User: An arginine on a helix of the circadian clock protein KaiB sits beside a strand of alternating hydrophobic and acidic residues. How does this nanobody meet that site?

Target: MHDSSGAAAPLRLRLYISGNAPNSLSAIRNLRVIAGEHLSGPYEIEVVDVVTDGVRAVHDRILVTPTLLLVDHPHVRVLGNLSDTARVLATILPHDQPHARS

Starting nanobody: EVQLLESGGGEVQPGGSLRLSCAASGFTVSSYSMSWYRQAPGKQREWVSTIISSGLTDYAESVKGRFTISRDNAKNTLYLQMSSLRAEDTAVYYCARARNPNIINPHDRAYDVWGQGTLVTVKP

Predicted complex (target, then binder):
Amino acid sequence: MHDSSGAAAPLRLRLYISGNAPNSLSAIRNLRVIAGEHLSGPYEIEVVDVVTDGVRAVHDRILVTPTLLLVDHPHVRVLGNLSDTARVLATILPHDQPHARS
Amino acid sequence: EVQLLESGGGEVQPGGSLRLSCAASGFTVSSYSMSWYRQAPGKQREWVSTIISSGLTDYAESVKGRFTISRDNAKNTLYLQMSSLRAEDTAVYYCARARNPNIINPHDRAYDVWGQGTLVTVKP
Repeated sequence: MHDSSGAAAPLRLRLYISGNAPNSLSAIRNLRVIAGEHLSGPYEIEVVDVVTDGVRAVHDRILVTPTLLLVDHPHVRVLGNLSDTARVLATILPHDQPHARS
Repeated sequence: EVQLLESGGGEVQPGGSLRLSCAASGFTVSSYSMSWYRQAPGKQREWVSTIISSGLTDYAESVKGRFTISRDNAKNTLYLQMSSLRAEDTAVYYCARARNPNIINPHDRAYDVWGQGTLVTVKP
């Protein structure tokens, strides 16, 4: 149960990266573009660098970076630099939470 | 009191350069995700660049390779170095602080503190 004022809870996307590795930088850019162009509901993108925050990576059982996961469905994951737009969309669009209309 | 104050705007010729500053008070800039946004007349506010607490940076495609975000922790100040300026870069530029130190999010609802803005005009 989130905010009782009627605001929809955002789709929380978490992207695990490793420093400034080229695949990590590509994943950030690709996710930002894909989410901005295709999601109609509210969302957040959290970027977690395993070099500086290894405890969170262990908790989420991150074995490779980059890895995208859905915070509220953490078994839903995409590995790699997210260059395959169709694969990323197939994973995240079912969880898009469009703004409610009155 | 938490505040952000932008400065460094002005008029410039196409191809020119400017450096914007955003002085922060009441909090430490390196502990937050900090962003620049801009708003051209008659348009919606547009994300420009972000630096997150770890120091990782990201840029809108329209400015990548021309703009550089940075910070000076000793001066508690965020910067935007702009080069190769174009007419479409004309806008009021704002700095903003996100609630979460790791957020990269183009929607302005992620930000809880905004500056008043500084005007950049690139002459036609």

Expert: Every binding outcome here is a prediction, drawn from computed structures of the complex rather than from measurements. Numbering runs sequentially along each chain. The arginine, target R32, lies against binder W47 and forms a salt bridge with binder D58. The nanobody's CDR3 loop follows the strand, making backbone hydrogen bonds to target I45 and V47. This design is the first incumbent, the best so far, on which replacements are made.

User: The first round is N102S+D108G, in CDR3. N102 bonds to the backbone of target V47, while D108 has no steady partner. What happens?

Expert: Affinity is expected to stay about the same, so the incumbent remains. S102 keeps the bond and adds packing on target E46. A bond between backbones needs no particular side chain, which may explain the tolerance.

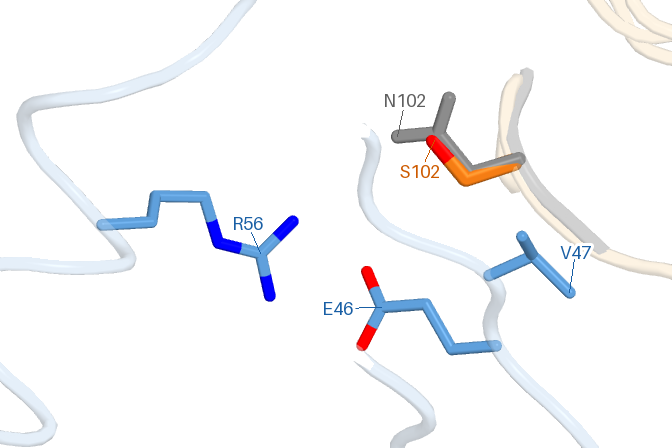
N102S near target E46, V47 and R56, with the old side chain gray, the new one orange and target residues blue. In every panel, a dashed line is a polar contact in that particular model; the discussion ignores those that don't recur across predictions.

User: What about N102S+N105I+H107P? Further along CDR3, N105 hydrogen-bonds to the backbone of target Y43, which H107 grazes.

Expert: The combination is predicted to weaken binding and is dropped. The nanobody cannot be placed reliably, so contacts offer no explanation.

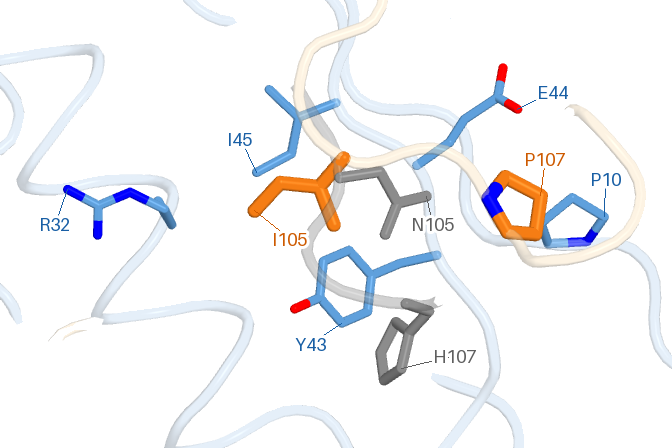
N105I and H107P near target Y43, E44 and I45.

User: And D58E+N100W? D58 in CDR2 pairs with target R32, and N100 in CDR3 brushes target E46.

Expert: This pair is expected to reduce affinity sharply. No dependable structure emerges. A longer acid might misalign the salt bridge, or tryptophan might crowd the strand, but both are guesses.

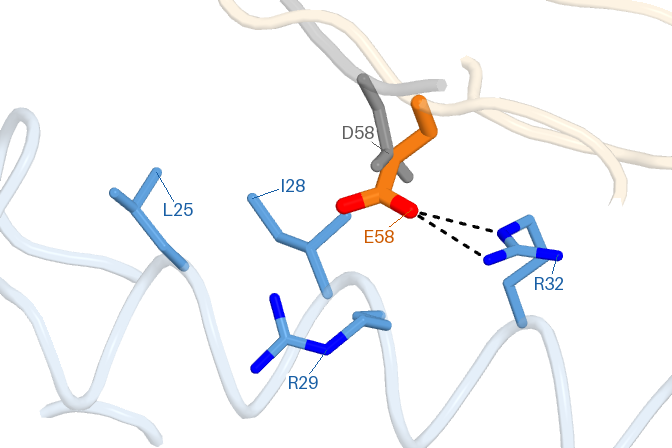
D58E beside target I28, R29 and R32.

User: How does N102S+P106A fare? N102 bonds to target V47, and P106 rests on target Y43.

Expert: It is predicted to strengthen binding greatly and becomes the incumbent. S102 again keeps its bond and meets target E46, while A106 lies against target E44. Elsewhere, binder L56 reaches target V47 and binder E61 forms a salt bridge with target R32, though binder K64 brings a like charge near that arginine. Since the first round's serine came with little change, P106A is the likelier cause, perhaps because removing the rigid ring lets the loop settle along the strand.

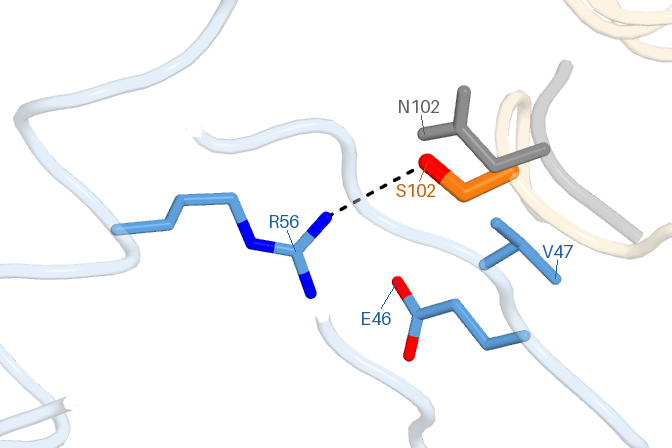
N102S beside target E46, V47 and R56.

User: From there, what does I104L+H107P do? I104 contacts target I45 and V47. H107 now touches target P42 and shares a backbone bond with target Y43.

Expert: These replacements are expected to reduce affinity substantially, and neither is kept. L104 preserves its contacts, but P107 lies on target Y43 without the bond. Binder I103 also leaves target E46, and binder N105 leaves target R32. Proline lacks a backbone amide hydrogen, which could matter in this version of the loop.

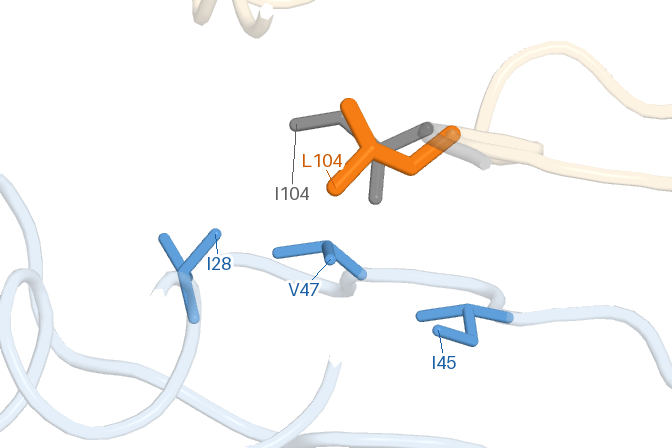
I104L among target I28, I45 and V47.

User: Next is L56I+N105I+H107P. L56 in CDR2 touches target V47, N105 contacts target R32 and I45, and H107 sits as before.

Expert: Together they are expected to enhance affinity greatly, giving a new incumbent. I56 meets target I17, I105 keeps the packing and backbone bond with target I45, and P107 nestles against target P10, Y43 and E44. Binder D58 adds packing on target R32. Nonpolar side chains plausibly suit this patch. Yet N105I and H107P were also in the unfavorable second round, so their value may depend on A106 or I56.

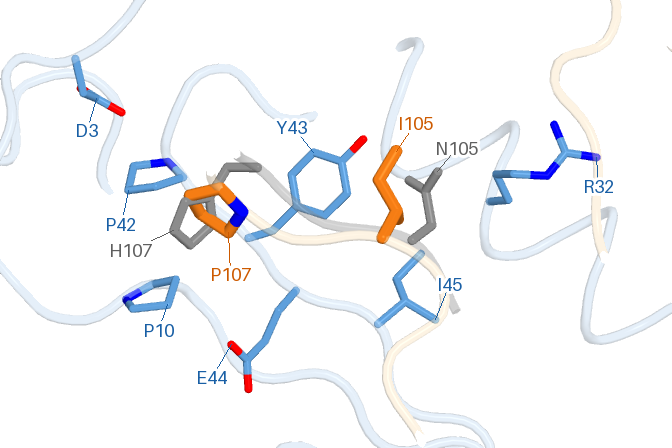
H107P and N105I near target P10, Y43, E44 and I45.

User: What of D58E+S102F? D58 holds target R32, and S102 contacts target E46 and V47.

Expert: Binding is predicted to weaken, so the incumbent stands. E58 retains the salt bridge and touches target I28, while F102 spreads across target E46, V47, V48 and R56. Binder I103 loses target E46. Extra contact need not mean a better fit, as the larger side chains may displace their neighbors.

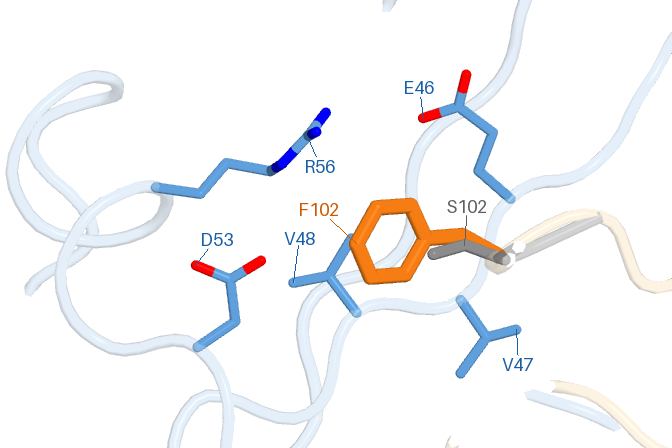
S102F near target E46, V47, V48 and R56.

User: And I103F+I104L+P107T? I103 lies on target E44 and E46, I104 on target V47, and P107 on target P10, Y43 and E44.

Expert: This set is expected to reduce affinity and is discarded. F103 keeps the same partners and L104 adds packing on target I45, but T107 touches only target P42. Losing the proline's snug seat is a plausible cost, though phenylalanine's bulk could contribute.

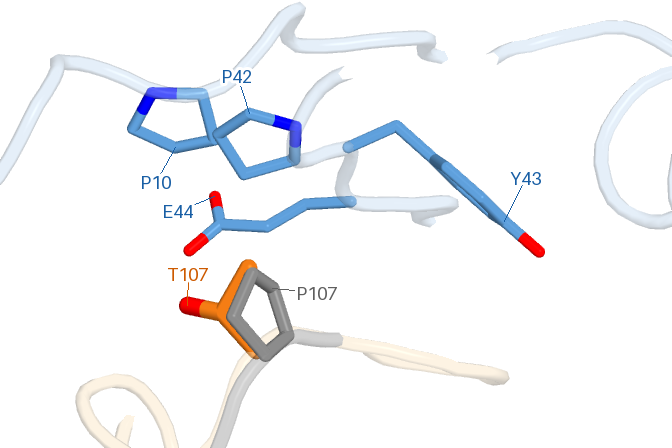
P107T near target P10, P42, Y43 and E44.

User: How about I104L+A110S? I104 bonds to target I45 and leans on target V47, while A110 has no lasting contact.

Expert: The pair is predicted to strengthen binding, and both carry forward. L104 keeps the backbone bond and presses on both I45 and V47, S110 skims target E44, and binder I103 loses target E46. Leucine may fit this hydrophobic surface better, but it made the same contacts in two unfavorable rounds, so the credit is unresolved.

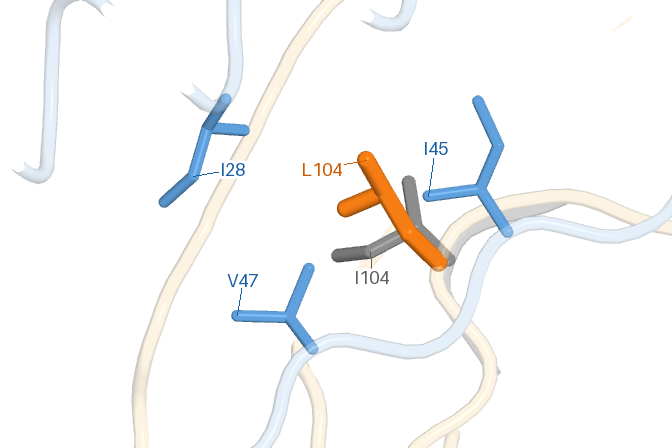
I104L beside target I28, I45 and V47.

User: What follows from R109T+S110R? R109 grazes A7, A8 and S102 near the target's ends, and S110 skims target E44.

Expert: Predicted binding is essentially unchanged, and the incumbent stays. T109 has no steady partner. R110 touches target P10 and forms a salt bridge with target E44, but also approaches target R12, so attraction and repulsion may cancel.

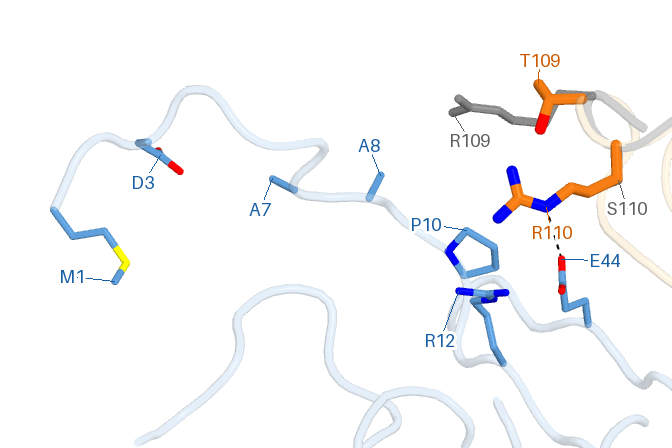
R109T and S110R near target A7, A8, P10, R12 and E44.

User: Consider N100D+P107L. N100 now hydrogen-bonds to target E46, and P107 sits among target P10, P42, Y43 and E44.

Expert: Binding is predicted to weaken severely, with no trustworthy placement to inspect. Aspartate could repel E46, and leucine would remove proline's constraint on the loop, but neither effect is isolated.

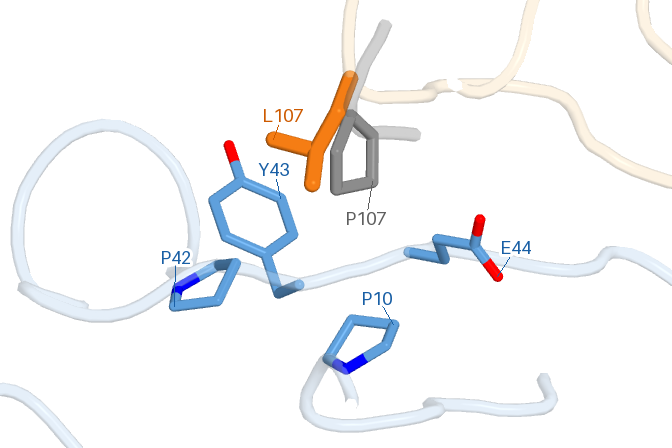
P107L among target P10, P42, Y43 and E44.

User: And I105D+R109N? I105 lies against target I45 and bonds to its backbone, while R109 brushes the target's ends.

Expert: They are expected to reduce affinity by a wide margin. D105 keeps those contacts and gains a salt bridge to target R32 and a hydrogen bond to target Y43, while N109 grazes target S4. However, binder Y59 and E61 lose their bonds to R32. The new acid may compete with existing partners while paying to shed water beside a hydrophobic residue.

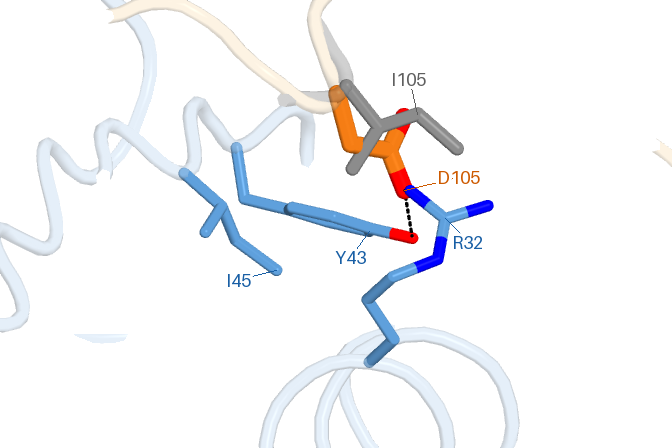
I105D near target R32, Y43 and I45.

User: What does L104P+R109E do? L104 covers target I45 and V47, with a backbone bond to the former, and R109 has its same faint contacts.

Expert: It is predicted to weaken binding drastically, and the complex's arrangement is uncertain. Proline cannot donate a backbone hydrogen bond and probably disrupts the strand pairing, although the charge reversal may also matter.

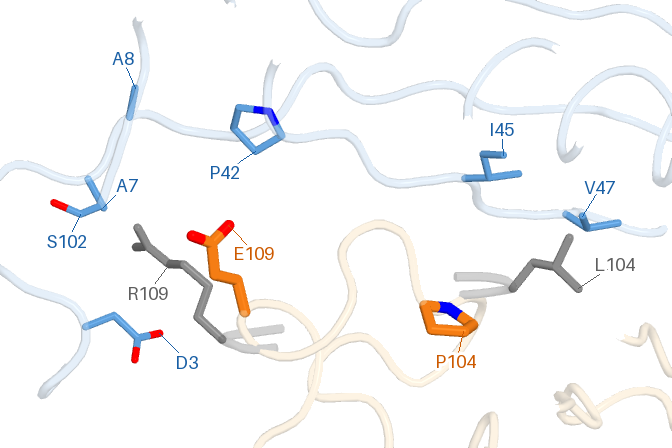
R109E and L104P laid onto the incumbent's pose, near target A7, A8, I45 and V47.

User: In CDR2, what about I56T+Y59K? I56 touches target I17, and Y59 bonds to target R32 through its backbone.

Expert: Little change in affinity is expected, and neither is adopted. T56 only brushes target I17, I28, V47 and D49, while K59 keeps the bond. Close packing at binder position 56 seems dispensable.

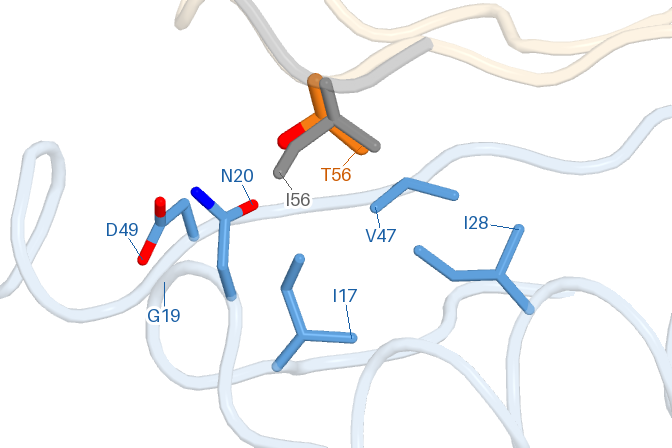
I56T near target I17, I28, V47 and D49.

User: How does I103W+R109G compare? I103 rests on target E44, and R109 still skims the target's ends.

Expert: The pair is expected to reduce affinity considerably. W103 hydrogen-bonds to target E44 and covers both it and E46, while G109 has no stable contact. Binder E61 loses its salt bridge to target R32, and binder L104 its packing on target I45. The large ring may shift the nanobody, or glycine may loosen the loop.

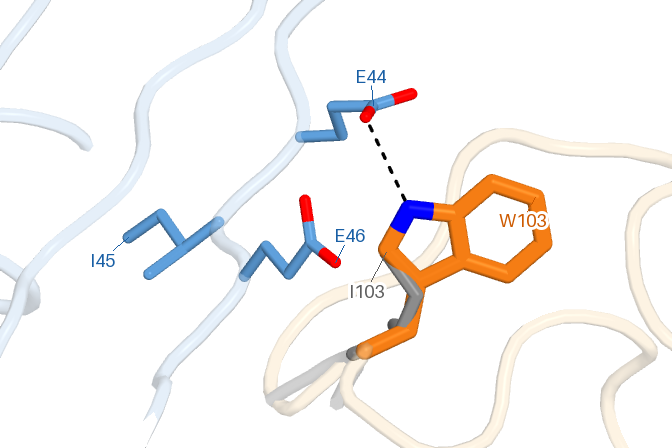
I103W beside target E44, I45 and E46.

User: And I52L+Y59G? I52 in CDR2 leans on target V47, and Y59 has its bond to target R32.

Expert: Binding is predicted to hold level, leaving the incumbent in place. Both contacts survive, and binder I56 gains target D49. Even glycine keeps the bond, suggesting that position 59 contributes mainly backbone.

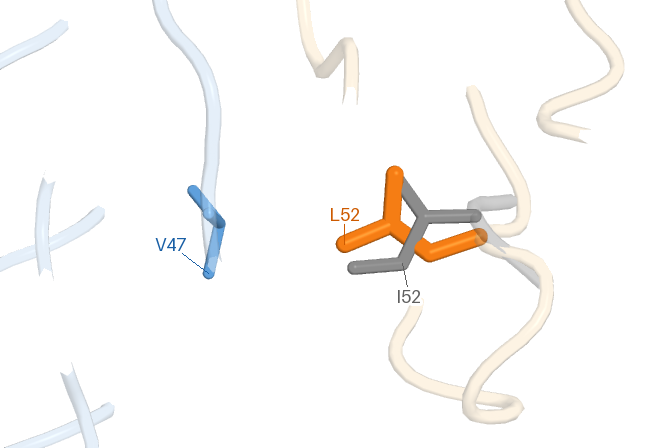
I52L beside target V47.

User: Which design is best overall?

Expert: The one carrying L56I+N102S+I104L+N105I+P106A+H107P+A110S, which together are expected to enhance affinity greatly over the start.

Its sequence: EVQLLESGGGEVQPGGSLRLSCAASGFTVSSYSMSWYRQAPGKQREWVSTIISSGITDYAESVKGRFTISRDNAKNTLYLQMSSLRAEDTAVYYCARARNPSILIAPDRSYDVWGQGTLVTVKP

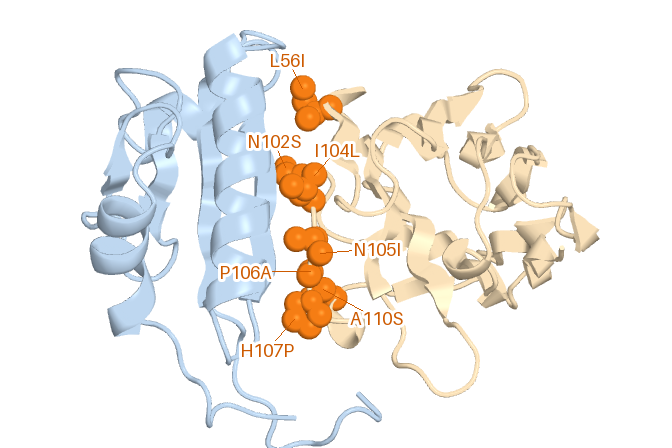
The final complex, with the target pale blue, the binder pale orange and side chains that differ from the start as orange spheres.

User: What does this target want from a binder?

Expert: The predictions favor a CDR3 that pairs with the target strand, through backbone bonds from binder 102 to target V47 and from binder 104 and 105 to target I45. The preferred loop has small residues at 102 and 106, aliphatic ones at 103 to 105, and neutral N100 facing target E46. In that setting, proline at 107 fits against target P10 and Y43. They also favor surrounding target R32 with binder W47, D58, E61 and the backbone of 59, while the side chains at binder 52, 56 and 59 appear more forgiving.

Although replacements always came in groups, the predictions argue against aromatic bulk at binder 100, 102 or 103, acids at 100 or 105, a longer acid at 58, proline at 104, and giving up P107 once it is seated.